Engineer: The target is a DUF1492 domain-containing protein from Clostridia.
Target sequence: MTAKEYLSQLDELNKKIWHKKQELIEAKSNRGISFCYDGMESERVQTSFIGSSGKPTESQALRIVSLEEDIENKIIEYMEFRHKLIDQIHDLNDGLYIDILYRRYVRNEKNFTQIAYDMGYSYKYIINKHGEALIAFEKIHQELFRNKSA
Starting binder, a 94-residue minibinder: SMSDAQVRQEIKNIIEQMADAEKALAEGAPDAEDKRLILLNFIEPLLEDTKDDISEQFYPSMETLKEAAAILAAPEVDVDGIKEKREILEELMQ
Every structure and every change in binding discussed here is computed, judged by how favourably a structure prediction model rates the interface, and none of it has been measured in a lab. The first trial is N13→Q + N41→H, with N13 on the binder's helix 1 and N41 on its helix 2. How would the pair change the interaction with the target?

Analyst: It would weaken it, and by a large margin, according to the prediction. In the working design, N13 only just reaches the target's K124, while N41's side chain hydrogen-bonds to the backbone of the target's I127 and to its H130. With both replacements, the model finds no placement it trusts, so there are no new contacts to read. Histidine is bulkier than asparagine and may not fit the same spot, but the trial can't separate the two replacements. The starting design stays the working design.

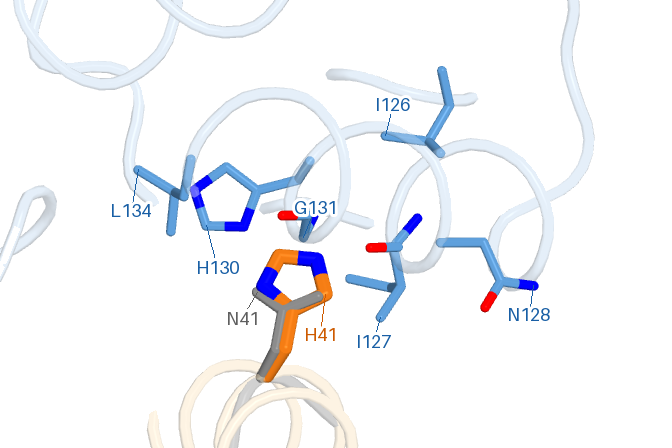
N41→H near the target's I127, H130 and G131, with the old side chain in gray, the new one in orange and the target's residues in blue; the variant is laid onto the earlier design's pose. Each close-up shows one of several predicted models, with close polar atoms joined by dashes; the text follows the consensus of the predictions, so the two can differ.

Engineer: Next is N13→Y + E84→A. E84 is on helix 4 and has no steady contact with the target. Predict the consequence for target engagement.

Analyst: Probably stronger engagement, and the pair is carried forward. The direct contacts hardly explain it: Y13 still only grazes the target's K124, and A84 touches nothing, as E84 did before it. The visible gain is at the binder's E10, which now forms a salt bridge with K124. Which replacement brings the benefit is unresolved.

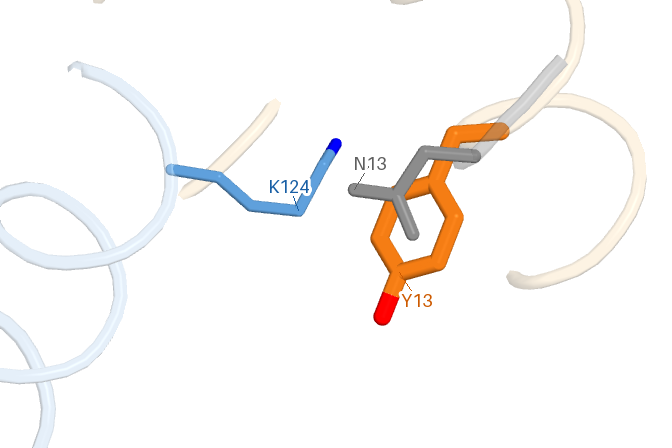
N13→Y beside the target's K124.

Engineer: E10, on helix 1, now packs against the target's Y123 as well as pairing with K124. Does E10→D render the binder less effective at binding the target?

Analyst: Yes, much less effective, by the model's estimate. No dependable pose comes back, so the fate of those two contacts can't be seen. Aspartate keeps the negative charge but is one carbon shorter, so it may not reach K124 as well. The replacement is dropped.

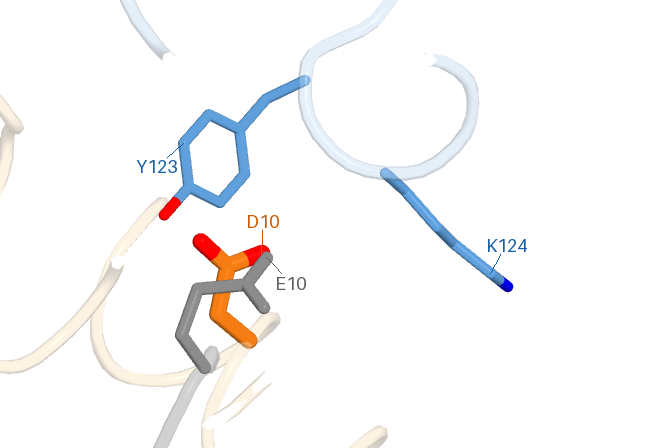
E10→D facing the target's Y123 and K124.

Engineer: P45 is on helix 2, packed against the target's F112 and I127. Categorise P45→W: affinity-enhancing, affinity-reducing, or affinity-neutral.

Analyst: Affinity-reducing in the prediction, and strongly so. Proline makes a small nonpolar contact there. Tryptophan is also largely nonpolar but far larger, and its bulk probably doesn't fit the space. The model can't place the variant with confidence, so that remains an inference. P45 stays.

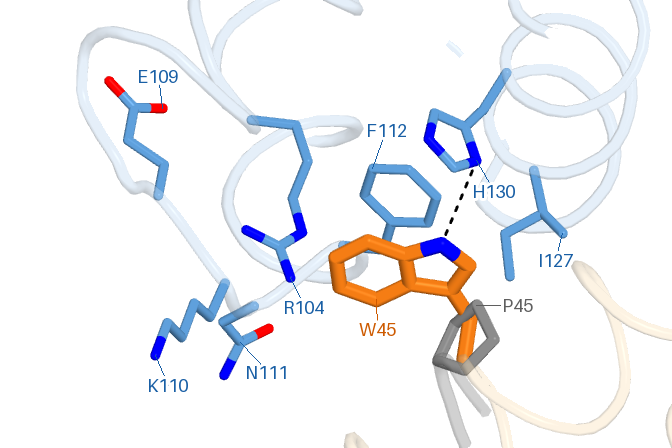
P45→W near the target's F112, I127 and neighbouring residues.

Engineer: Now E33→P + E48→L, both on helix 2. E33 has no steady contact with the target, and E48 packs against its K110. True or false: the pair would cost the binder some of its binding to the target.

Analyst: True; a large loss of binding is predicted, and the working design is unchanged. Leucine removes a negative charge that sits beside the positively charged K110, which may contribute. Proline could also disturb the helix, though, and with no reliable pose the blame can't be assigned.

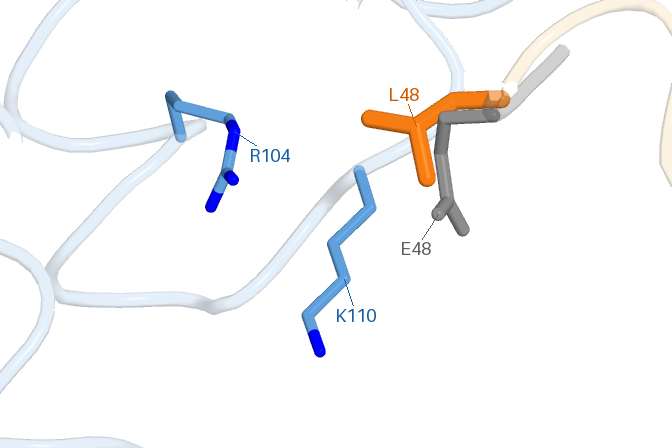
E48→L near the target's R104 and K110, laid onto the earlier design's pose.

Engineer: What about F42→I + E48→G? F42, also on helix 2, packs against the target's K124 and I127. How would the pair change the interaction?

Analyst: It would weaken it severely, the model suggests. Isoleucine is still greasy but lacks the flat aromatic ring that F42 lays against K124 and I127, and glycine leaves no side chain near K110. Either loss could matter, and the pose is too uncertain to show which. Neither replacement is kept.

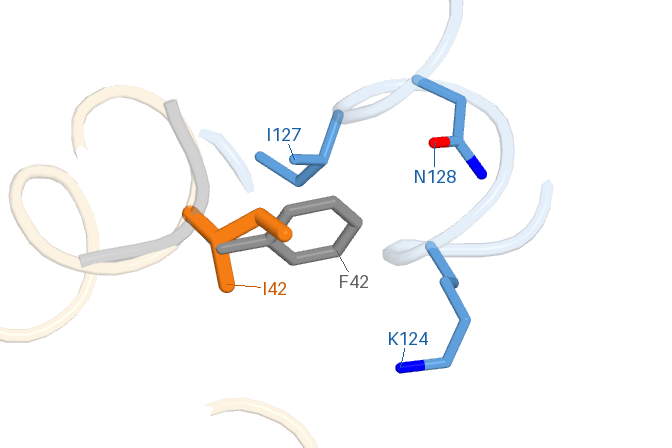
F42→I near the target's K124, I127 and N128, laid onto the earlier design's pose.

Engineer: Then L46→Q + E48→Q. L46, on helix 2, makes only slight contact with the target's Y123. Predict the consequence for target engagement.

Analyst: Probably much weaker engagement, so the working design stands. Q48 is close to glutamate in size but carries no charge to set against the target's K110, while Q46 puts a polar group where there was a greasy one. The model gives no trustworthy pose, and the two effects can't be told apart.

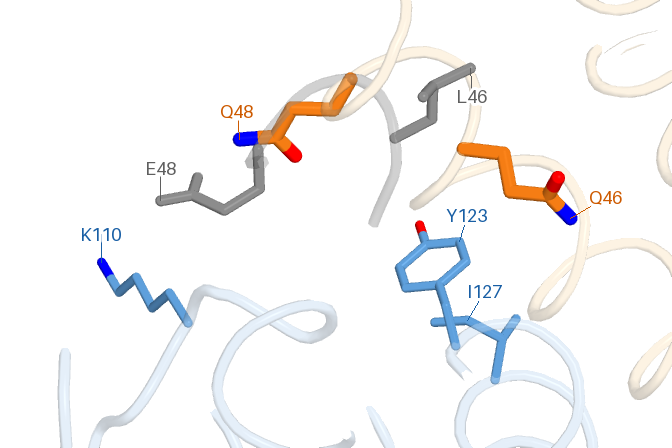
L46→Q + E48→Q near the target's K110, Y123 and I127.

Engineer: E44, on helix 2, forms a salt bridge with the target's K4. Does E33→S + E44→N render the binder less effective at binding the target?

Analyst: Yes, far less effective, on the computed result. Asparagine has no charge, so it can't keep the salt bridge with K4, and that is the likelier reason because E33 has no steady contact to lose. It's still only an inference, since the replacements arrive together and no settled pose emerges. Both are rejected.

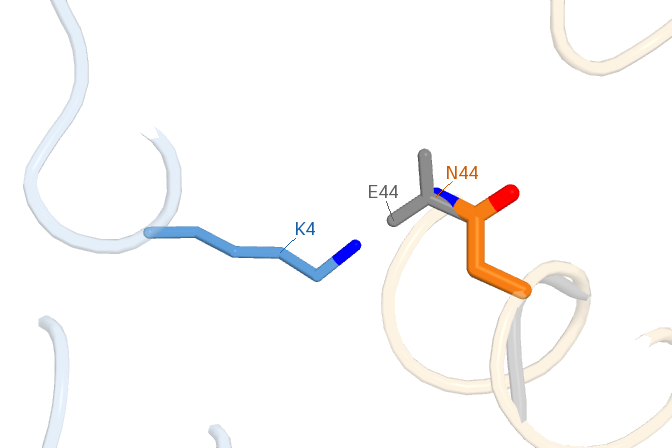
E44→N facing the target's K4, laid onto the earlier design's pose.

Engineer: Next, Q9→E + F42→Y. Q9 is on helix 1, without a steady contact. Categorise the pair.

Analyst: Affinity-enhancing, the model predicts, and both replacements are carried forward. Y42 keeps the aromatic ring and packs against the target's K124, I127 and N128. E9 lightly touches K124, where its negative charge should be welcome. Elsewhere, the binder's Y13 now packs on K124 and hydrogen-bonds to N128, and its D34 packs against the target's I135. There are costs: N41 loses its hydrogen bonds to I127 and H130, and E48 loses its packing on K110. The share owed to each replacement is unknown.

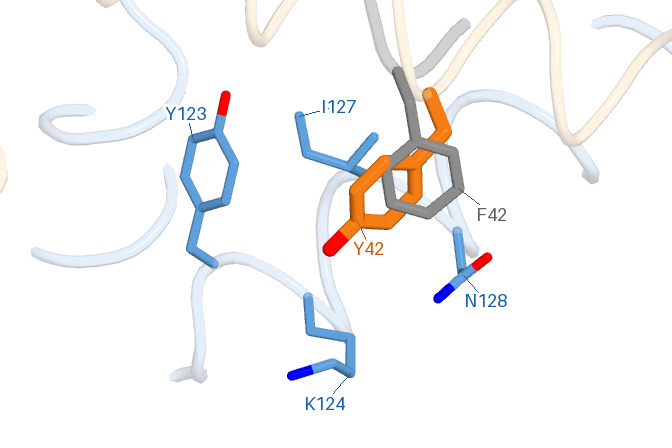
F42→Y near the target's Y123, K124, I127 and N128.

Engineer: Back to position 45, this time with P45→V. True or false: it would cost the binder some of its binding to the target.

Analyst: False; it gains binding in the prediction, and V45 joins the working design. Valine packs against the same two target residues, F112 and I127, so a compact nonpolar side chain appears to suit this spot. N41 recovers its hydrogen bonds to the backbone of I127 and to H130, though it gives up packing on the target's L134. The binder's E10 also packs on K124 again.

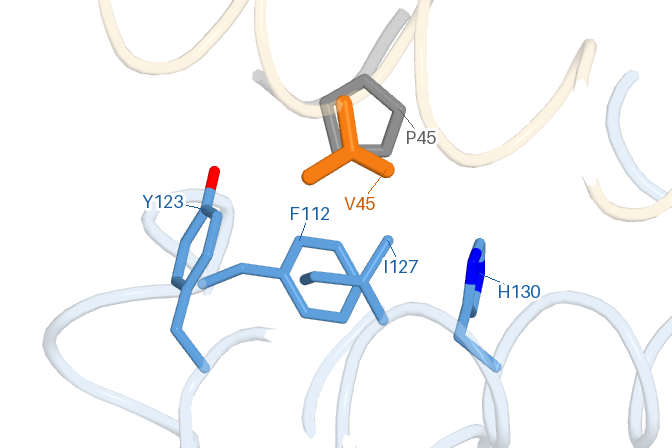
P45→V near the target's F112, Y123, I127 and H130.

Engineer: L46→K would put a long, positively charged side chain close to the target's Y123. How would it change the interaction?

Analyst: It would weaken it, the prediction says, even though the local contact improves. K46 packs on Y123 and hydrogen-bonds to it, and the binder's I38 picks up packing on the target's N128 and E132. Meanwhile M2 comes off Y123, E10 no longer packs on K124, and D49 loses its hydrogen bond to the backbone of the target's F112. The new contacts probably don't repay those losses. L46 is retained.

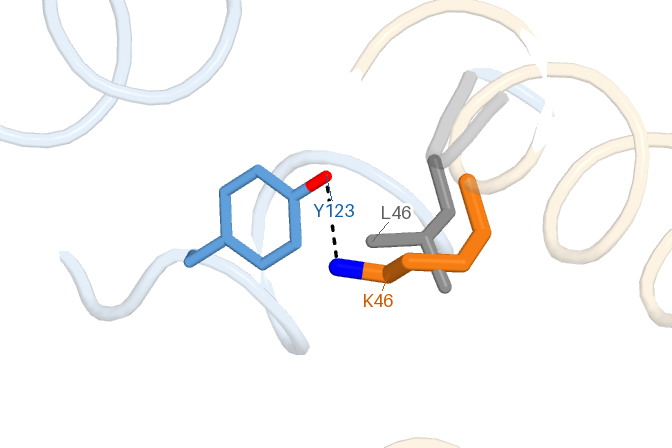
L46→K beside the target's Y123.

Engineer: Now E10→V + D49→I. D49, on helix 2, hydrogen-bonds to the backbone of the target's F112 and to its Y123, and packs on both. E10 still pairs with K124. Predict the consequence for target engagement.

Analyst: Probably much weaker engagement, and the pair is discarded. The binder is modelled in a different place on the target, with V10 against M79 and I49 against E72. Both replacements swap a charged side chain for a greasy one, which can't form the salt bridge to K124 or the hydrogen bonds of D49. This trial alone doesn't show which loss matters more.

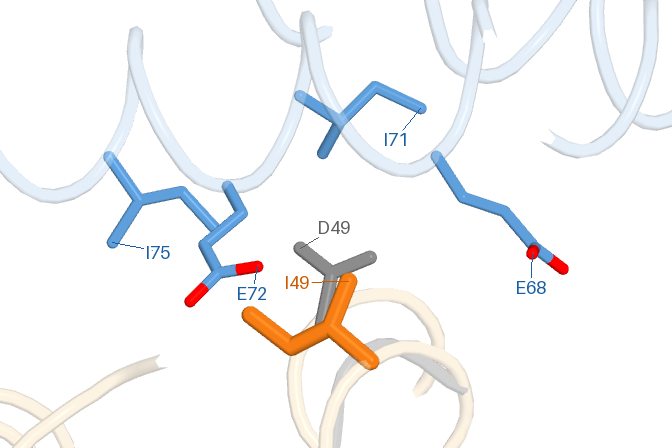
D49→I near the target's E68, I71, E72 and I75, with the old binder laid onto the new pose.

Engineer: And D49→L by itself? Does it render the binder less effective at binding the target?

Analyst: Yes, much less effective, as modelled. Again the binder moves to another site, where L49 makes only marginal contact with the target's I76 and M79. With nothing else altered, the result points to D49 itself: leucine is of similar size but can't make hydrogen bonds through its side chain. D49 stays.

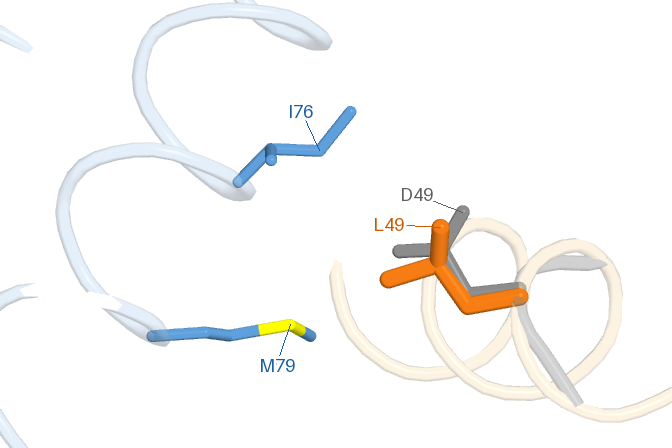
D49→L near the target's I76 and M79, with the old binder laid onto the new pose.

Engineer: N41 now hydrogen-bonds to the backbone of I127 and to H130, and packs on the target's G131. Categorise N41→T.

Analyst: Affinity-neutral, as far as the model can tell, so N41 is kept. T41 loses both hydrogen bonds but packs on H130 and G131. The binder's I38 also packs on G131, and D49 adds a hydrogen bond to the backbone of the target's T113. These gains may offset the loss.

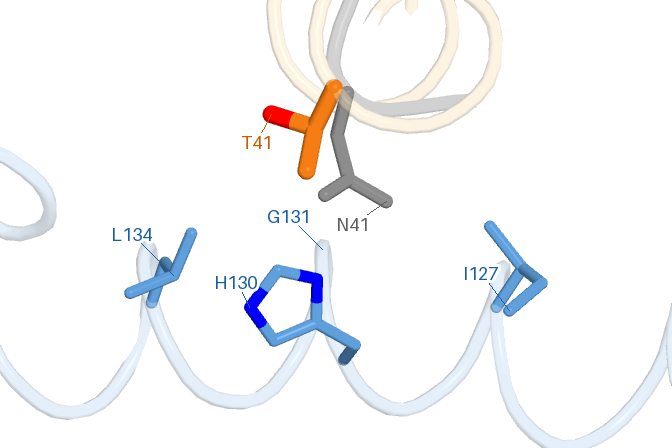
N41→T near the target's I127, H130, G131 and L134.

Engineer: Y42 packs on the target's K124, I127 and N128. True or false: Y42→H would cost the binder some of its binding to the target.

Analyst: True, some binding is predicted to be lost, and Y42 stays. H42 still packs on K124 and I127 but gives up N128, and E10 loses its packing on K124. Histidine's ring is smaller than tyrosine's, which probably leaves less surface to share.

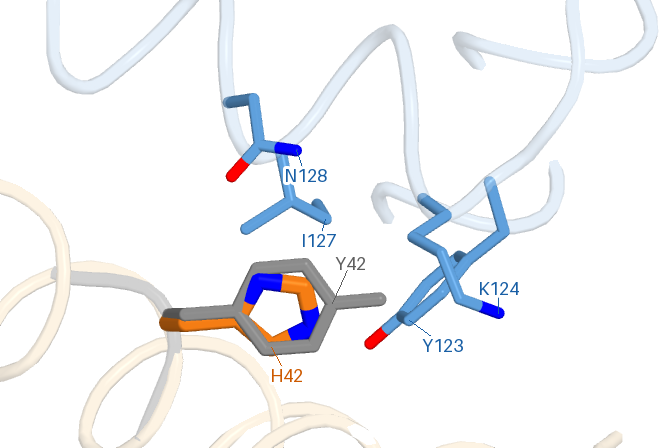
Y42→H near the target's Y123, K124, I127 and N128.

Engineer: Which design comes out best overall?

Analyst: The one formed by P45→V, which also carries Q9→E, N13→Y, F42→Y and E84→A. It is predicted to bind far better than the starting design, with a confident interface.
Final binder: SMSDAQVREEIKYIIEQMADAEKALAEGAPDAEDKRLILLNYIEVLLEDTKDDISEQFYPSMETLKEAAAILAAPEVDVDGIKAKREILEELMQ

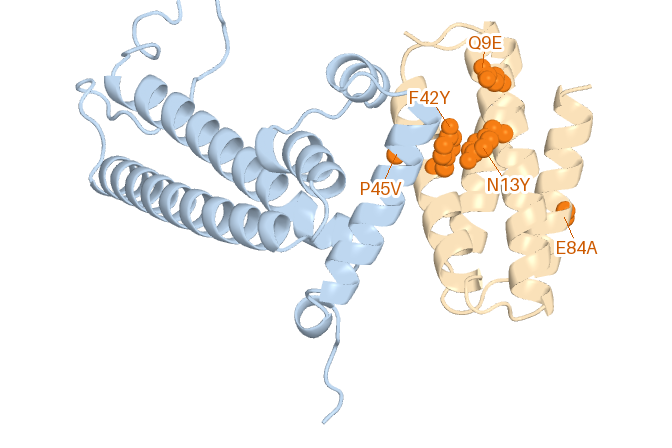
The whole final complex, with the target in pale blue, the binder in pale orange and the side chains that differ from the start as orange spheres.

Engineer: So what does this target want from a binder?

Analyst: The predictions favor two binder helices working together. On helix 1, they favor negative charge facing the target's K124. Position 10 should stay glutamate, since even aspartate fares badly there. E9 and Y13 also contact K124 in the final model, but each came in with a partner, so their separate value is unproven.

On helix 2, position 42 wants a large aromatic side chain. Tyrosine serves well, histidine is weaker, and isoleucine fell in a pair. Position 45 wants something compact and nonpolar against F112 and I127: valine improves on proline, while tryptophan is a poor choice. Position 49 should remain aspartate, because a greasy replacement sends the binder elsewhere. Position 41 accepts asparagine or threonine, while histidine is doubtful, having been tried only in a pair.

Leucine is the safer choice at 46, where lysine gains local contacts yet weakens the predicted whole. Keeping glutamate at 44, opposite K4, and at 48, near K110, is prudent, but every change there came with another, so that advice is tentative. Above all, avoid judging a replacement by its own new contacts alone; the rest of the interface has to hold too.